# Nanobody design against an Actinomycetota nuclear transport factor 2 family protein

Target, a nuclear transport factor 2 family protein, possibly one domain of it: MTQTTTPIVRPDPAGRRSAGRELLETLAARDFDRVLDCLETDATMRALLPSGPAEFHGAIQIVENLRTWFGCAHEFEVLNGTFDEVGGRPHVTWRFRLHPTPWGDDAWHVIEQQAYLHDGERIASIDLLCSGFQPDGLS

Starting nanobody, numbered sequentially along the chain: QVQLQESGGGLVQAGGSLRLSCAASGSTFPFILMGWYRQAPGKQREFVAISVDGRIKYAGSVKGRFTISRDNAKNTVYLQMNSLEPEDTAVYYCNVGRGFRHYWGQGTQVTVSA

This is the structural model for those sequences.
Amino acid sequence: MTQTTTPIVRPDPAGRRSAGRELLETLAARDFDRVLDCLETDATMRALLPSGPAEFHGAIQIVENLRTWFGCAHEFEVLNGTFDEVGGRPHVTWRFRLHPTPWGDDAWHVIEQQAYLHDGERIASIDLLCSGFQPDGLS
Amino acid sequence: QVQLQESGGGLVQAGGSLRLSCAASGSTFPFILMGWYRQAPGKQREFVAISVDGRIKYAGSVKGRFTISRDNAKNTVYLQMNSLEPEDTAVYYCNVGRGFRHYWGQGTQVTVSA
């Protein structure tokens, strides 16, 4: 599966930033307090993870799990990020390169996740696909 | 497999204290995420406190009264609850995680009488 990166910023018709674009920007900055601000308090996430399907209930649980996935790394690089629409749903992707992994593997790893959103002013739900942490095969 | 053993719940008068503990067994590594949630009858489960790799966060309603701590060698998380009020009455659940795996305890009842 290949996601075409779209550099063209989609206009916000009312001059407001979309919650999906803000999610991408704040997560890439690892600014988890601002990631939290993108979510409704009772937001939900359904994720397909390497460990199997998982559900997360409430913005705090969602954000603290994202923090455990990305926030503990000593080195963190943003390789790519896109914001577009698929089938009428906001669609956000991010690809990061980092070490150590959450379980302490100090080799560089790459992870990509794709999120399909339902939102109004804030994100109400996320459907997430996760590649898992893959050793950086270019090293 | 991973099993969580919660203890320390019970009945206490308002203003009193309780200490909850949750010991994880069956894991060869310490968990990165350890935390506490609670659920009162008829309400959604809500966040109470969390410890992630040495960083700690509390729900606003318990900050200053509750203290989370952990013992990584024992894979155990604690919640010291002081100045308890009737509104703290709930089933308290521990939650632990590492990588993409997370686990919930069975819950322990805390009841705070007026």

Every structure and binding outcome here comes from computation, and nothing has been measured.

## CDR2 and CDR1 at the target helix

The first step is R55I. In CDR2, R55 forms a salt bridge with target E64 and lies against target R67, close to its like charge. The R55I variant looks like neither a better nor a worse predicted binder than the starting design, which remains the current lead. The variant has no reliably modelled pose. Isoleucine gives up both an attraction and a repulsion, and the two losses may roughly cancel.

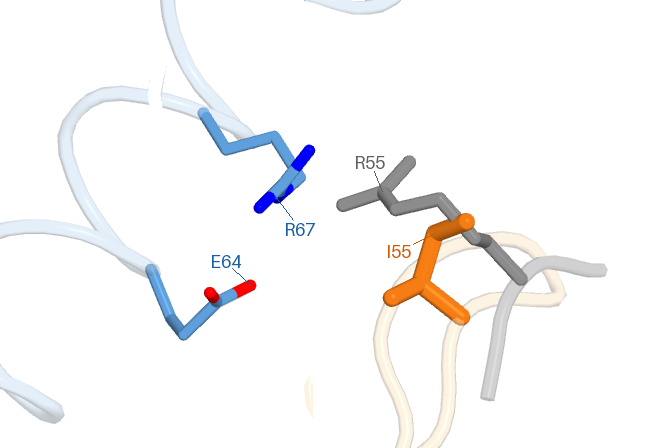
R55I with target E64 and R67, showing the old side chain in gray, the new one in orange and target residues in blue. The close-ups each come from a single predicted structure, whose polar contacts are dashed; the text goes by what most predictions agree on, which may be fewer bonds.

Next is I50K, also in CDR2, where the isoleucine rests against target E64. With this mutation, predicted binding goes down. Lysine could in principle pair with the glutamate, but the variant cannot be placed with confidence. The position may need a compact nonpolar side chain more than a complementary charge.

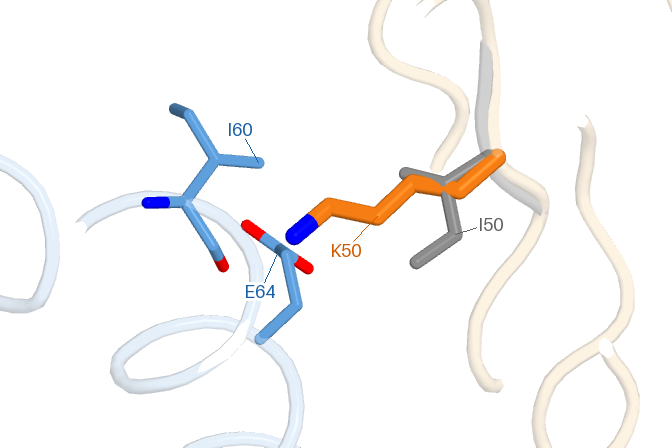
I50K laid onto the earlier design's pose, with target I60 and E64.

L33G removes a CDR1 side chain that touches target T68. Applied to the current lead, it is predicted to disfavor binding. Its pose is uncertain, but glycine probably leaves a gap against the helix and makes the backbone more flexible.

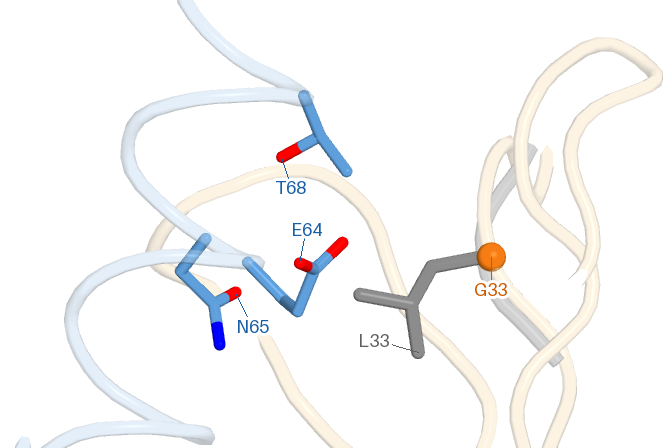
L33G laid onto the earlier design's pose, with target E64, N65 and T68.

## CDR3 and its base

F100I changes the CDR3 residue that sits among target L49, P50, W69, C130, G132 and F133, with its backbone hydrogen-bonded to target S51. The variant looks like a worse predicted binder than the current lead. No dependable pose emerges. Isoleucine is also hydrophobic, but it probably cannot fill this largely nonpolar pocket as a broad aromatic ring does.

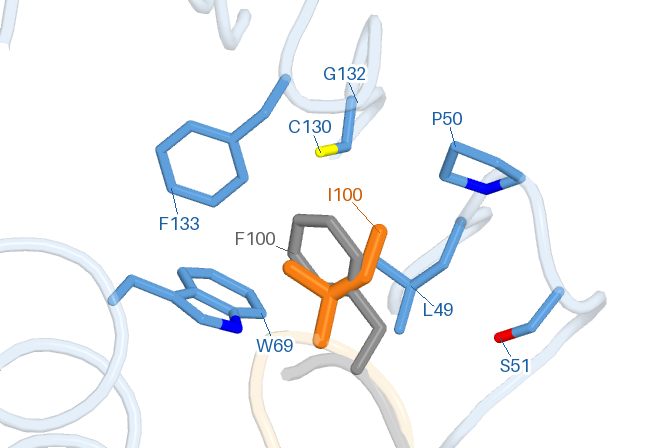
F100I with target L49, P50, S51, W69, C130, G132 and F133.

The next step, R98K, alters a CDR3 arginine that leans on target W103 and hydrogen-bonds to its backbone. Predicted binding goes up, and R98K is carried forward.

K98 has no consistent target contact in this model, and binder I32 loses its contact with target P102. Elsewhere, binder R45 meets target H57, binder N95 hydrogen-bonds to target Q61, and binder W104 hydrogen-bonds to the backbone of target E55. Giving up the arginine's hold on the target loop may let the nanobody settle more closely on the other side of the site.

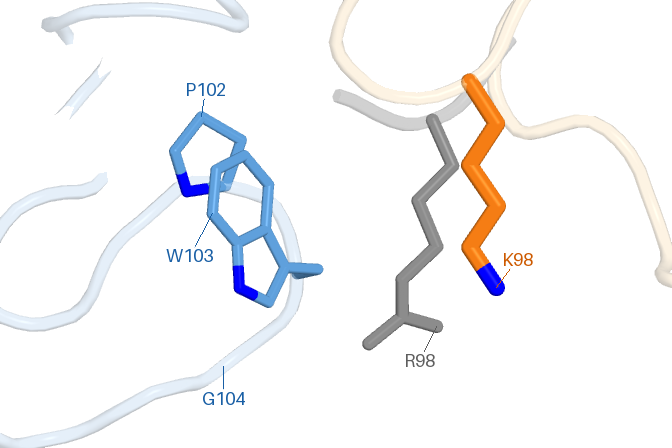
R98K with target P102, W103 and G104.

N95V replaces the asparagine at the base of CDR3 that now hydrogen-bonds to target Q61. In the current lead, this mutation strongly disfavors predicted binding. The variant's placement is unresolved. Valine is similar in size but has no polar side-chain group, so loss of the hydrogen bond is a plausible cause.

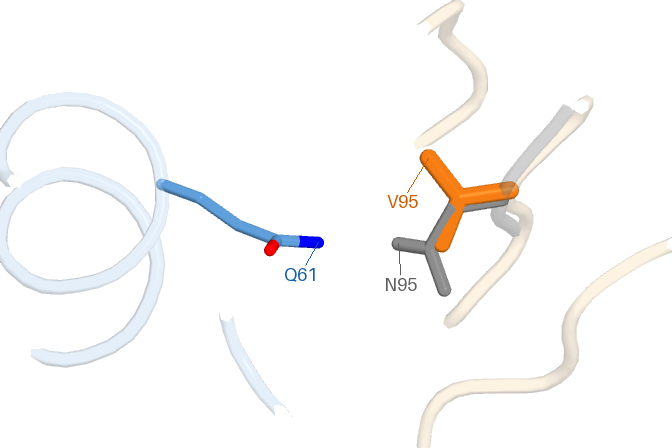
N95V laid onto the earlier design's pose, with target Q61.

N95Q gives the same partner of target Q61 a side chain one carbon longer. The variant looks like a far worse predicted binder than the current lead, and it too lacks a trustworthy pose. Keeping the amide is not enough. Taken together, the two mutations suggest that position 95 needs a polar group at just the reach of asparagine.

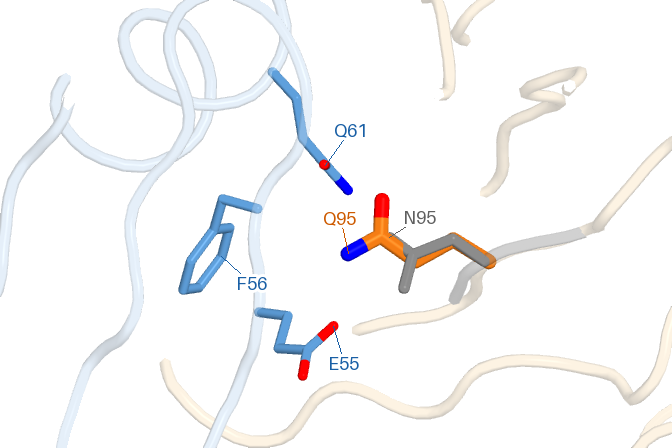
N95Q laid onto the earlier design's pose, with target E55, F56 and Q61.

## CDR2 around target E64

I50Y puts an aromatic ring in place of the isoleucine that touches target E64. Predicted binding drops sharply, and the modelling does not settle on a pose. Tyrosine may be too bulky for the space beside the helix. As with lysine, a longer side chain with a polar end appears to fit poorly here.

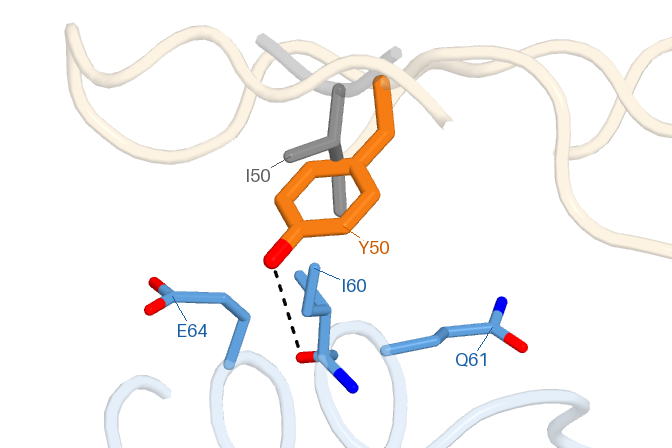
I50Y with target I60, Q61 and E64.

R55E reverses the charge of the residue that pairs with target E64 and sits next to target R67. Applied to the current lead, it is expected to disfavor binding. Without a credible pose, the reason is tentative. Glutamate might attract R67, but it turns the salt bridge with E64 into a repulsion, a penalty that the uncharged isoleucine avoids.

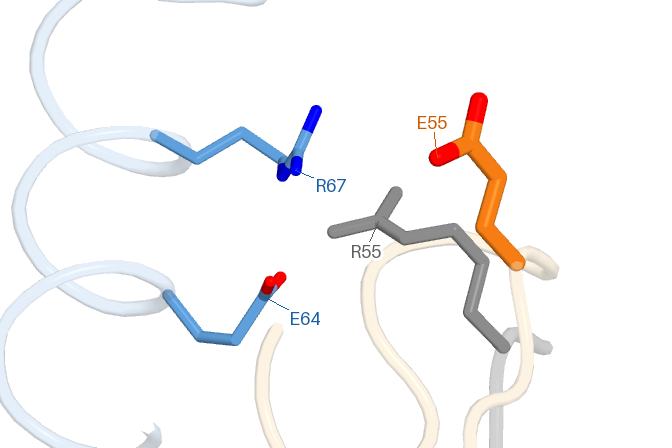
R55E with target E64 and R67.

## CDR3 beside the pocket

R101D is a charge reversal in CDR3, where the arginine only grazes target S51. The variant looks like a better predicted binder and becomes the current lead, alongside the retained R98K. D101 hydrogen-bonds to target W103. A short hydrogen-bond acceptor with a definite partner probably contributes more than a long, flexible side chain with almost no contact.

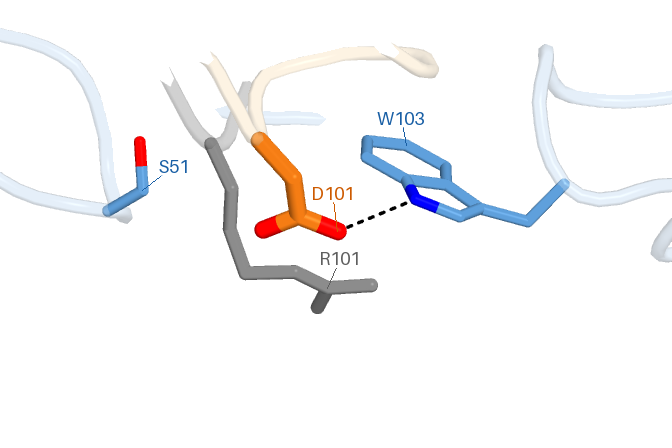
R101D with target S51 and W103.

H102L changes the neighboring CDR3 residue, which lies against target F56. Predicted binding rises by a large margin, and the mutation is kept. L102 still touches F56, while binder Y37 gains a hydrogen bond to target Q61 and binder K57 reaches target I60. Leucine likely suits the phenyl ring better than the more polar histidine does, and the added contacts suggest a closer fit along the helix.

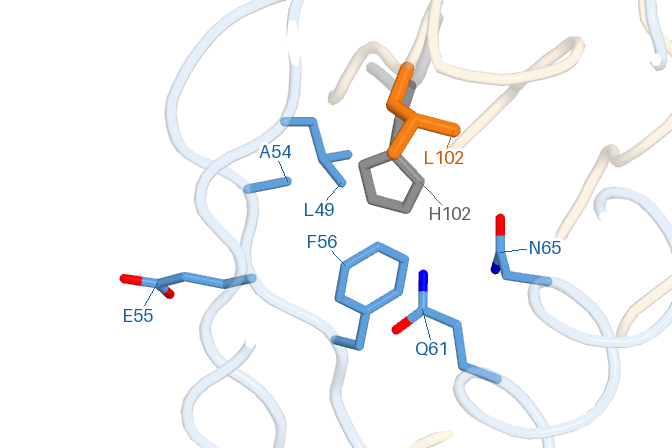
H102L with target L49, A54, E55, F56, Q61 and N65.

## Side-chain shape in CDR2 and CDR3

I50L exchanges the CDR2 isoleucine beside target E64 for its isomer. The mutation strongly favors predicted binding and joins the current lead. L50 rests on the same glutamate, so the contacts do not explain the size of the gain. Leucine branches farther from the backbone, which may give a better fit while avoiding the charge of lysine and the bulk of tyrosine.

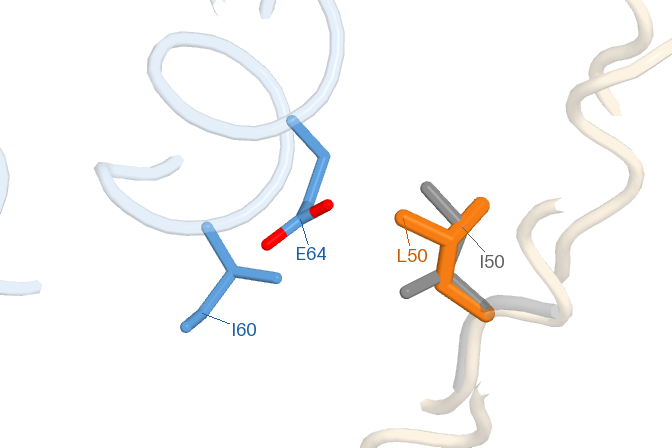
I50L with target I60 and E64.

L102V shortens the CDR3 side chain that touches target F56. The variant looks like neither a better nor a worse predicted binder than the current lead, so leucine stays. V102 keeps the F56 contact, while binder K57 moves away from target I60 and R67 and lies against target E64. This spot seems to value nonpolar character more than exact size.

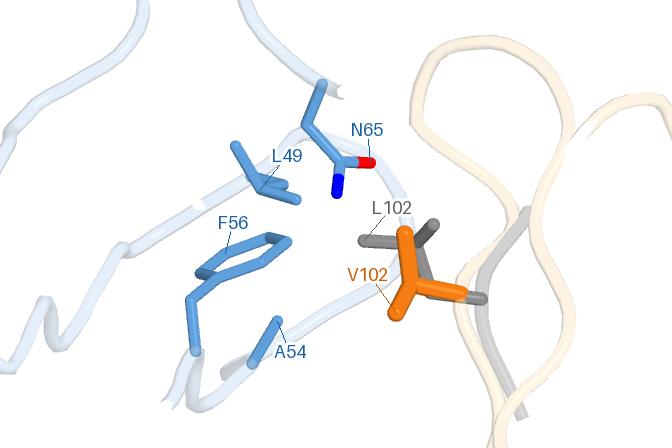
L102V with target L49, A54, F56 and N65.

G99R adds a long, charged side chain to a CDR3 glycine whose backbone hydrogen-bonds to target W69. Predicted binding falls steeply, and G99 is retained.

R99 keeps the backbone bond and touches target P102 and W103, but its neighbors lose contacts. Binder K98, which rests on target W103 in the current lead, comes away from it. Binder D101 loses its hydrogen bond to that tryptophan, and binder F100 no longer reaches target I111. The arginine appears to crowd the loop out of position, costing more than its own contacts add.

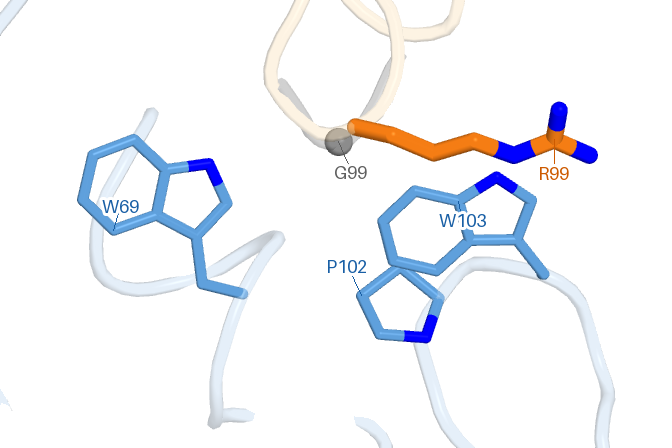
G99R with target W69, P102 and W103.

R55K keeps the positive charge of the CDR2 residue that forms a salt bridge with target E64 and lies along target R67. Applied to the current lead, it strongly disfavors predicted binding and is not adopted.

K55 remains near the like charge of R67 but loses both the salt bridge and the close fit against that side chain. Binder K57 gains a contact with target E64, while binder L33 loses target E64 and N65, and binder V52 loses E64. Lysine seems to keep the repulsion without the compensating attraction, whereas isoleucine sheds both. That comparison is tentative, because R55I is made in an earlier design.

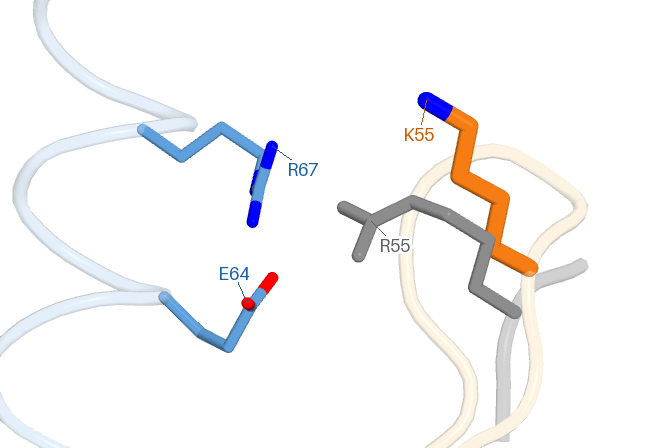
R55K with target E64 and R67.

## The resulting complex

The best design carries I50L, R98K, R101D and H102L. It is predicted to bind far better than the starting nanobody, and its interface is modelled with confidence.

Final sequence: QVQLQESGGGLVQAGGSLRLSCAASGSTFPFILMGWYRQAPGKQREFVALSVDGRIKYAGSVKGRFTISRDNAKNTVYLQMNSLEPEDTAVYYCNVGKGFDLYWGQGTQVTVSA

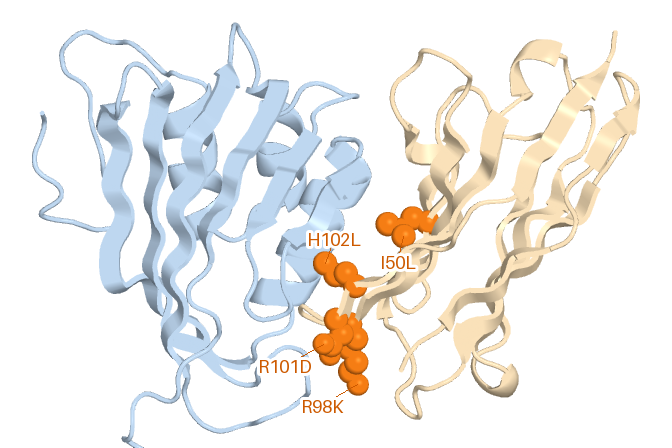
The whole final complex, with the target in pale blue, the binder in pale orange and the side chains that differ from the start as orange spheres.

## What the target wants from a binder

The predictions favor an aromatic ring at binder position 100, where phenylalanine fills the pocket lined by target L49, P50, W69, W103, I111, C130 and F133. Around it, they favor glycine at 99, lysine over arginine at 98, aspartate at 101 to hydrogen-bond with target W103, and leucine or valine at 102 against target F56.

Along the target helix, they favor leucine at binder position 50 against E64, leucine at 33 against E64, N65 and T68, and asparagine at 95 to pair with Q61. Arginine at 55 supplies a salt bridge to target E64, although isoleucine is tolerated there in the starting design. Binder Y37, R45, F47, V52, K57 and W104 complete the modelled interface, but none is tested by mutation.

The changes to avoid, by these predictions, are lysine or tyrosine at binder position 50, lysine or glutamate at 55, and valine or glutamine at 95, along with removing the side chain at 33, adding a large one at 99, or trading the ring at 100 for isoleucine. Similar chemistry is no guarantee of a similar result, since I50L, N95Q and R55K all look conservative and all have large predicted effects.